The target was protein-glutamate methylesterase from Clostridia.

Target sequence: MIGASTGGPKVLFELITKLPKDLEVPLLVVQHMPAGFTKAFAERLDKYSNLKVIEAKDGDKINSNVVYIAPGGFHMLVKSKQVKLDLSPQIHGVRPAVDKLFLSAAEEFGENNLAVILTGMGRDGAEGIKAIKLKGGITIAQDEATSTIFGMPKAAIETGCVDYVMPDYQIAEEIVKIVRGRS

Starting minibinder: DLDAALSLLLDVSDEVIVALVRGDEREVLRVARRHFGGFPNYPEAKTRVLRAYRREKARGVGFNYQEFLDELASVVADAMRAARAAAEAQ

Computed backbone of the complex, before any changes:
Amino acid sequence: MIGASTGGPKVLFELITKLPKDLEVPLLVVQHMPAGFTKAFAERLDKYSNLKVIEAKDGDKINSNVVYIAPGGFHMLVKSKQVKLDLSPQIHGVRPAVDKLFLSAAEEFGENNLAVILTGMGRDGAEGIKAIKLKGGITIAQDEATSTIFGMPKAAIETGCVDYVMPDYQIAEEIVKIVRGRS
Amino acid sequence: DLDAALSLLLDVSDEVIVALVRGDEREVLRVARRHFGGFPNYPEAKTRVLRAYRREKARGVGFNYQEFLDELASVVADAMRAARAAAEAQ
Repeated sequence: MIGASTGGPKVLFELITKLPKDLEVPLLVVQHMPAGFTKAFAERLDKYSNLKVIEAKDGDKINSNVVYIAPGGFHMLVKSKQVKLDLSPQIHGVRPAVDKLFLSAAEEFGENNLAVILTGMGRDGAEGIKAIKLKGGITIAQDEATSTIFGMPKAAIETGCVDYVMPDYQIAEEIVKIVRGRS
Repeated sequence: DLDAALSLLLDVSDEVIVALVRGDEREVLRVARRHFGGFPNYPEAKTRVLRAYRREKARGVGFNYQEFLDELASVVADAMRAARAAAEAQ
């Protein structure tokens, strides 16, 4: 699972396009972005990626080797191994919010989670990182040197629940290493 | 097209947010000119970008990120519409 904001689209593009076709896990992504633009973002990623990238729809079954981009204007949750979209109020001044995804994924997948926080302003994702770590998941934050805004990664690191801090260009390889090491 | 609008939105929002974090209003004006200076509605686009910046700066810790992004998306949409209308008039 990946959460990002300011500077995130560039990092996500580099990260997701590097992932292998046979990753054998799903990716769930929240990028802080307005309604009407997340479909275009997903299509751009899909064009250049080895994985299938779609804007998530309510009720989508969560399949391996598919990247689900949270649609602007909705919170994206994981429930019963499906995408659940809801219109509950904004948190952290955003919808989608990373915390909504991460908290639901912590409950749904327990220790079988890998959470990544990328560049962004604010502290969205910090509570989610804590929940993922407490369930035995692995947590990664983008480092300060490569962050456009070192806000969301800093807030996550300050929870004490981030396992790895690394530059953006290393994260794709680390995801693959971790995912394949757990299978 | 929508792909061009996405690129414009991403560039403008990132640059304005960085300027907001640094408290650099002059940079907001440079961002507006850099990205909207070639559009027929530049004066309106400039005013709206600056207004959005000042609103969020006044909020401080109460920054409404989604409202800010939605306003910038609207500014981009209006700029693209203005450019299309100008092209059709020729």

All structures and effects on binding here were computational predictions, and none was measured.

The Val21His/Leu69Met variant was predicted to roughly match the starting design, which remained the current lead. His21 still lay against target Ile149, and Met69 against target Pro34. Binder Tyr65 traded hydrogen bonds to target Ser5 and Thr6 for one to the target's His32 backbone.

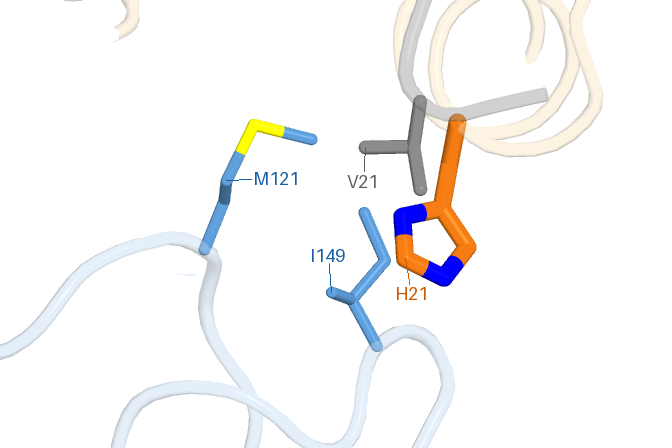
Val21His near target Met121 and Ile149, with the old side chain gray, the new one orange and target residues blue. These views use one predicted model apiece and draw its polar contacts as dashes; the text goes by what most predictions agree on, which may be fewer bonds.

Leu10Ile/Ala73Gly appeared to boost predicted binding and became the current lead. Ile10 kept leucine's contact with target Pro9, while Gly73 only grazed target Pro34 and Phe37, where alanine had rested. Losing the methyl may have let helix 4 settle closer, since binder Leu69 now reached target His32, but neither substitution was tested alone.

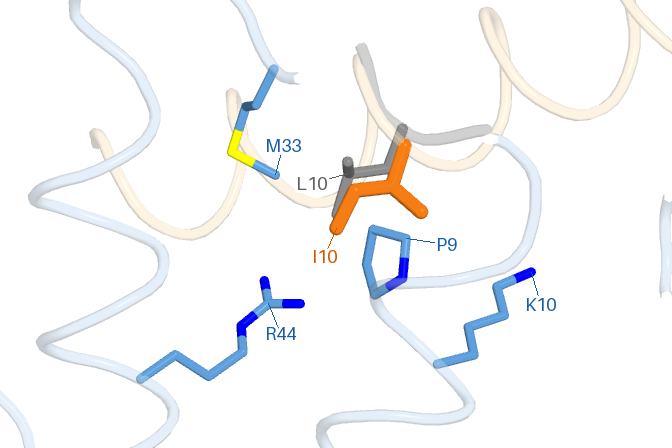
Leu10Ile near target Pro9, Lys10, Met33 and Arg44.

The modelled grip of the Asp3His/Ile10Arg/Gly73Ser variant loosened sharply, and no reliable bound structure emerged. Possible causes included losing the salt bridge from Asp3 to target Arg44, placing a charge against target Pro9, and crowding at binder position 73.

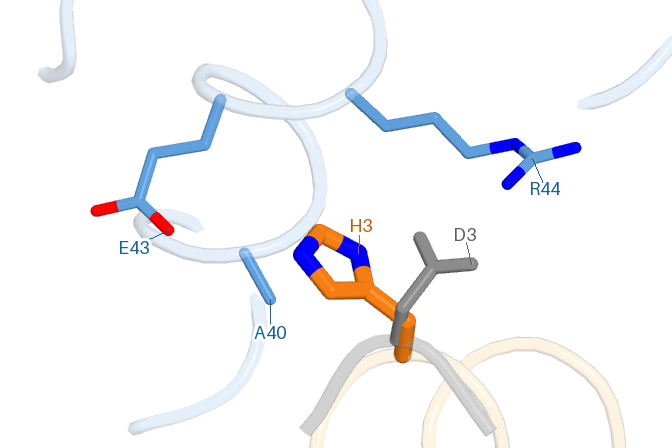
Asp3His near target Ala40, Glu43 and Arg44.

Introducing Leu2Glu/Tyr65Phe raised predicted affinity, and both substitutions were carried forward. Without the hydroxyl, Phe65 lost the hydrogen bonds to target Ser5 and Thr6, but it nestled against target Val94 and Met121 and formed a backbone hydrogen bond with target Gly93. Leu2 had skimmed target Ala40, whereas Glu2 sat near the like charge of target Glu43, so its contacts offered no explanation for the gain.

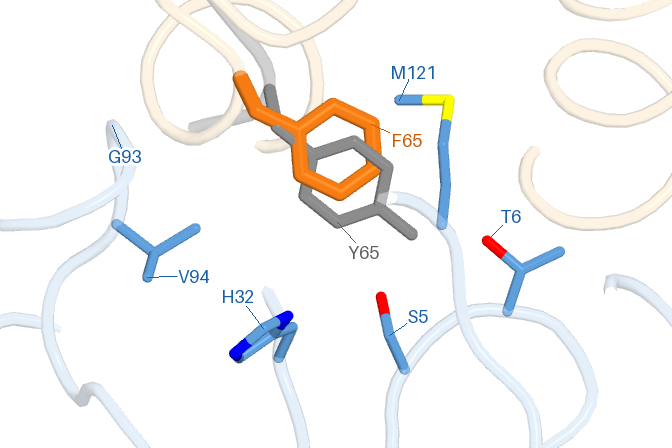
Tyr65Phe near target Ser5, Thr6, Gly93, Val94 and Met121.

Asp70Trp was computed to underperform the current lead. Aspartate had hardly reached target Pro34 and Ala35, while tryptophan covered both, along with target Met33, Gly72 and Gly73. However, hydrogen bonds from binder Phe65 and Gln66 to the backbone of target Gly93 and Met33 disappeared, suggesting that the large ring displaced the neighbouring part of helix 4.

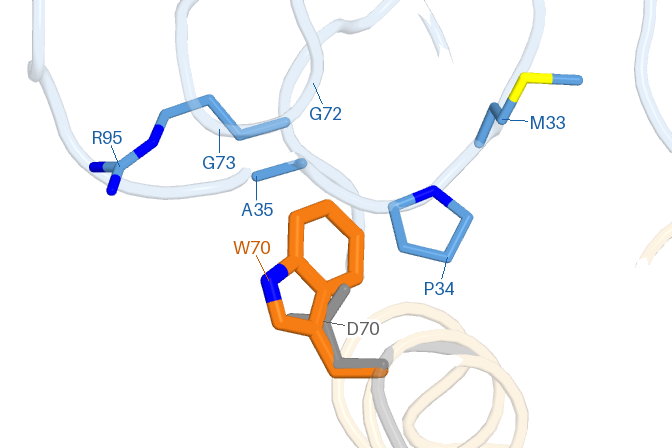
Asp70Trp near target Met33, Pro34, Ala35, Gly72 and Gly73.

Glu2Asp/Ala5Leu/Phe63Asp appeared neutral for predicted binding and was not kept. Asp2 was no longer close to target Glu43, and Asp63, like the phenylalanine, only brushed target Gly93. Leu5 reached target Phe37 better than alanine had, but binder Val76 lost that ring, perhaps an even trade.

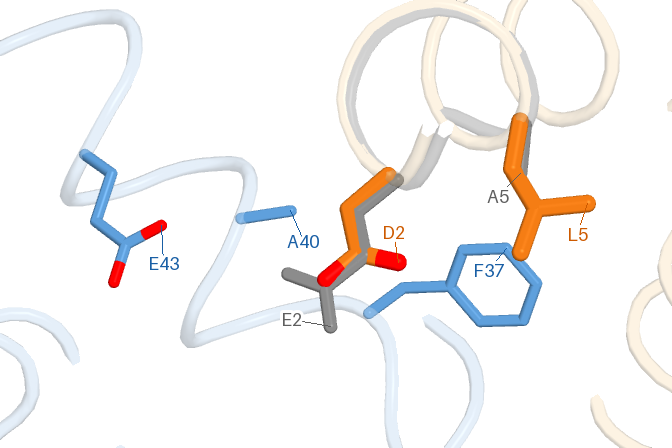
Glu2Asp and Ala5Leu near target Phe37, Ala40 and Glu43.

With Leu6Met/Gly73Lys, the predicted hold on the target weakened greatly, and the binder could not be placed with confidence. Leu6 had fitted among target Met33, Phe37, Ala40, Phe41 and Arg44. Flexible methionine may have suited that patch poorly, or lysine may have found no room beside target Pro34 and Phe37.

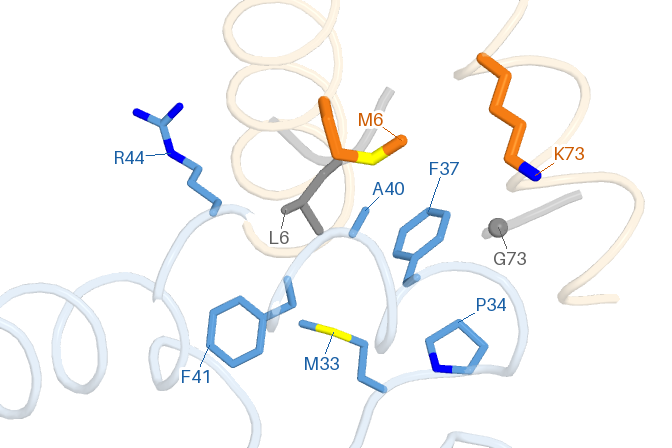
Leu6Met and Gly73Lys near target Met33, Pro34, Phe37 and Phe41.

Introducing Ile17Thr into helix 1 raised computed affinity, making this variant the current lead. Thr17 kept the contact with target Thr6 and added target Met121, although binder Val21 lost target Ile149. A smaller, partly polar side chain plausibly fitted better between a threonine and a methionine.

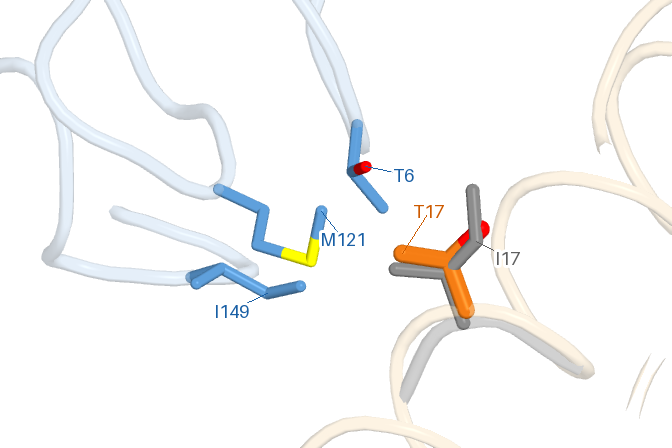
Ile17Thr near target Thr6, Met121 and Ile149.

Asp3Glu/Val61Pro ranked about level with the current lead in the predictions and was set aside. Glu3 preserved both the salt bridge and the backbone hydrogen bond to target Arg44, and Pro61, in a binder loop, took over valine's contact with target Met121. Each substitution conserved the relevant chemistry, which probably explained the tie.

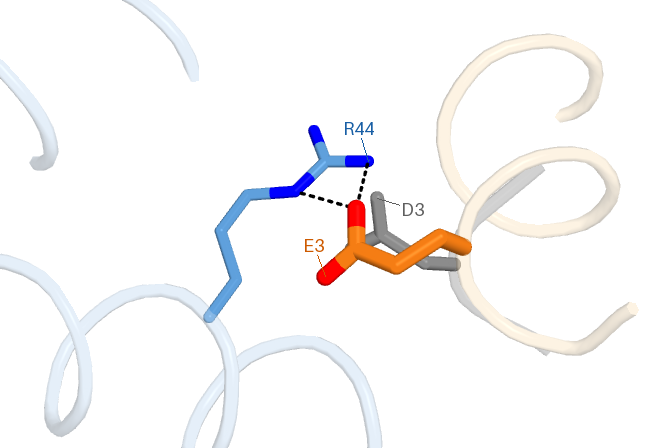
Asp3Glu near target Arg44.

Thr17Trp appeared to compromise modelled binding, so threonine stayed. Tryptophan retained target Met121 and reached target Ile149, but left target Thr6. Binder Asp14 also lost its contact with that threonine and its hydrogen bond to the target's Gly7 backbone, as though the bulk had pushed helix 1 off this loop.

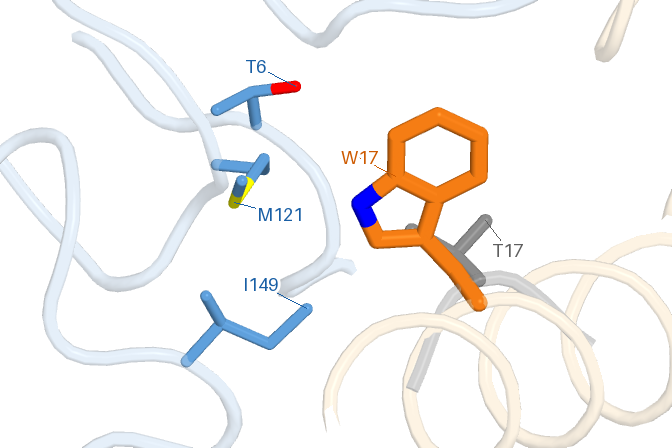
Thr17Trp near target Thr6, Met121 and Ile149.

The predicted grip of the Val76Ser variant neither tightened nor loosened appreciably, and valine was retained. Serine gave up valine's contact with target Phe37, suggesting that this contact from helix 4 contributed little.

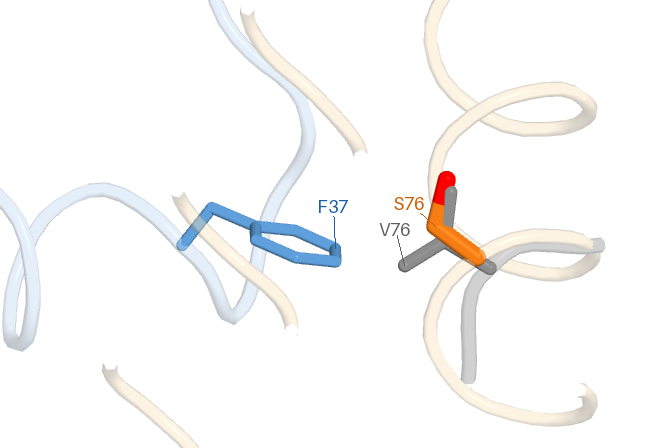
Val76Ser near target Phe37.

Introducing Ser13Ala/Phe63Ala/Phe65Tyr increased expected affinity, and all three entered the current lead. Tyr65 regained a hydrogen bond to target Thr6 while keeping phenylalanine's interactions with target Gly93, Val94 and Met121. As before, binder position 13 made no lasting contact and position 63 scarcely met target Gly93. The hydroxyl may have helped, as may alanine's helix preference at position 13, but their effects were not separated.

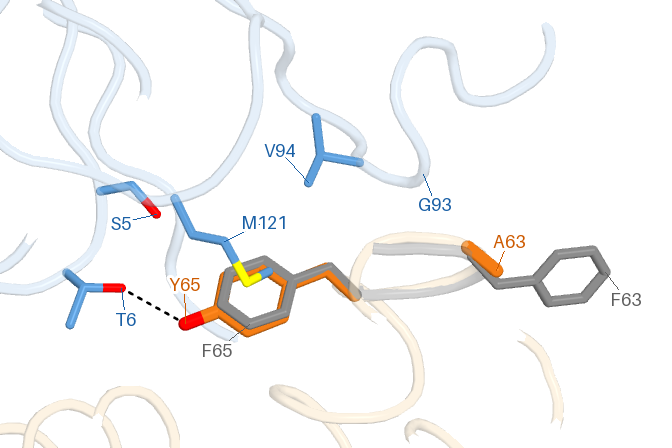
Phe65Tyr and Phe63Ala near target Thr6, Gly93, Val94 and Met121.

Asp11Trp/Gln66Met was predicted to fall far short of the current lead. Trp11 leaned on target Lys10, with which aspartate had formed a salt bridge. Met66 kept the backbone hydrogen bond with target Gly93 and touched target Val94 and Arg95, but could not reproduce glutamine's hydrogen bonds to the backbone of target Met33 and Arg95. Either loss of polar pairing could have been responsible.

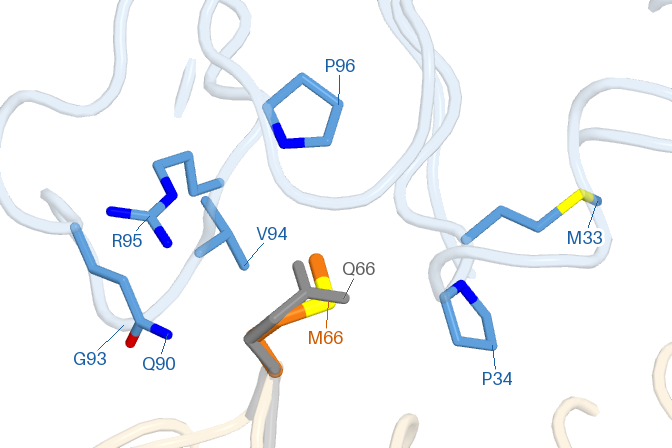
Gln66Met near target Met33, Gly93, Val94 and Arg95.

Glu2Arg/Arg26Glu looked neutral for computed binding and was not adopted. Arg2 replaced the like-charge pairing with target Glu43 with a salt bridge, while binder position 26, on helix 2, stayed out of steady contact. The contacts did not explain why the better charge match brought no gain.

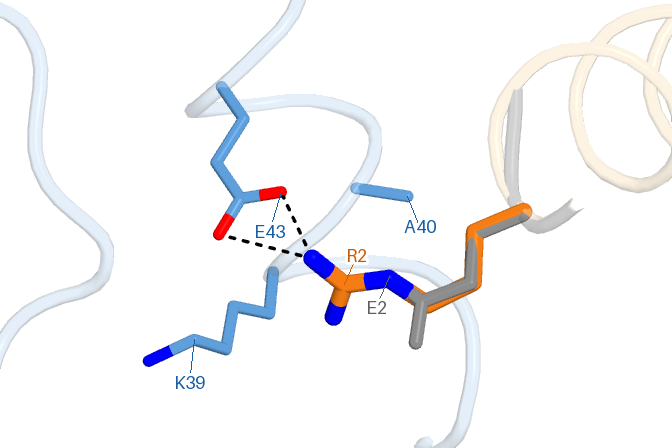
Glu2Arg near target Lys39, Ala40 and Glu43.

The modelled grip of the Val21Met/Leu69Phe variant loosened greatly. Met21 still touched target Met121, and Phe69 still touched target His32 and Pro34, so the contacts gave no clear cause. Crowding by the rigid ring was one possibility, given that flexible methionine had been tolerated at position 69 in an earlier background.

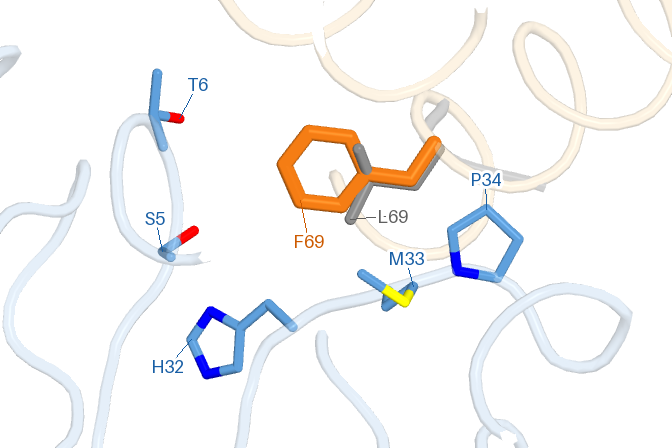
Leu69Phe near target His32, Met33 and Pro34.

The best design overall was the Ser13Ala/Phe63Ala/Phe65Tyr variant, which differed from the start by Leu2Glu/Leu10Ile/Ser13Ala/Ile17Thr/Phe63Ala/Ala73Gly. It ranked far above the starting design, with a confidently predicted interface.

Final sequence: DEDAALSLLIDVADEVTVALVRGDEREVLRVARRHFGGFPNYPEAKTRVLRAYRREKARGVGANYQEFLDELGSVVADAMRAARAAAEAQ

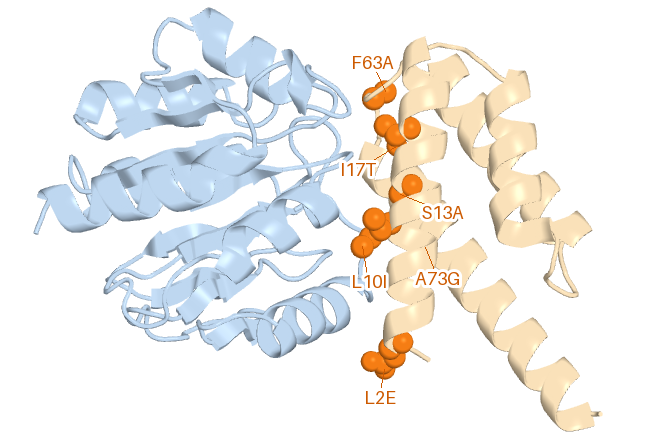
The final complex, with the target pale blue, the binder pale orange and side chains that differ from the start as orange spheres.

The predictions favored an interface carried by binder helices 1 and 4. On helix 1, that meant an acidic residue at position 3 for target Arg44, leucines at 6 and 9 around target Phe37, and an aliphatic residue at 10 for target Pro9. Aspartates at 11 and 14 paired with target Lys10 and the target's Gly7 backbone, and threonine at 17 did better than isoleucine or tryptophan. On helix 4, the favored set was an aromatic residue at 65, probably tyrosine, against target Val94 and Met121, glutamine at 66 for hydrogen bonds to the target backbone, leucine at 69 against target Pro34, and glycine at 73. Apart from position 17, these preferences rested on combined substitutions or on contacts alone.

The predictions disfavored tryptophan at binder positions 17 and 70, where added packing came with lost hydrogen bonds. They also went against combinations that removed salt bridges, put serine or lysine at 73, or paired Met21 with Phe69. Binder positions 2, 63 and 76 appeared the most open to change.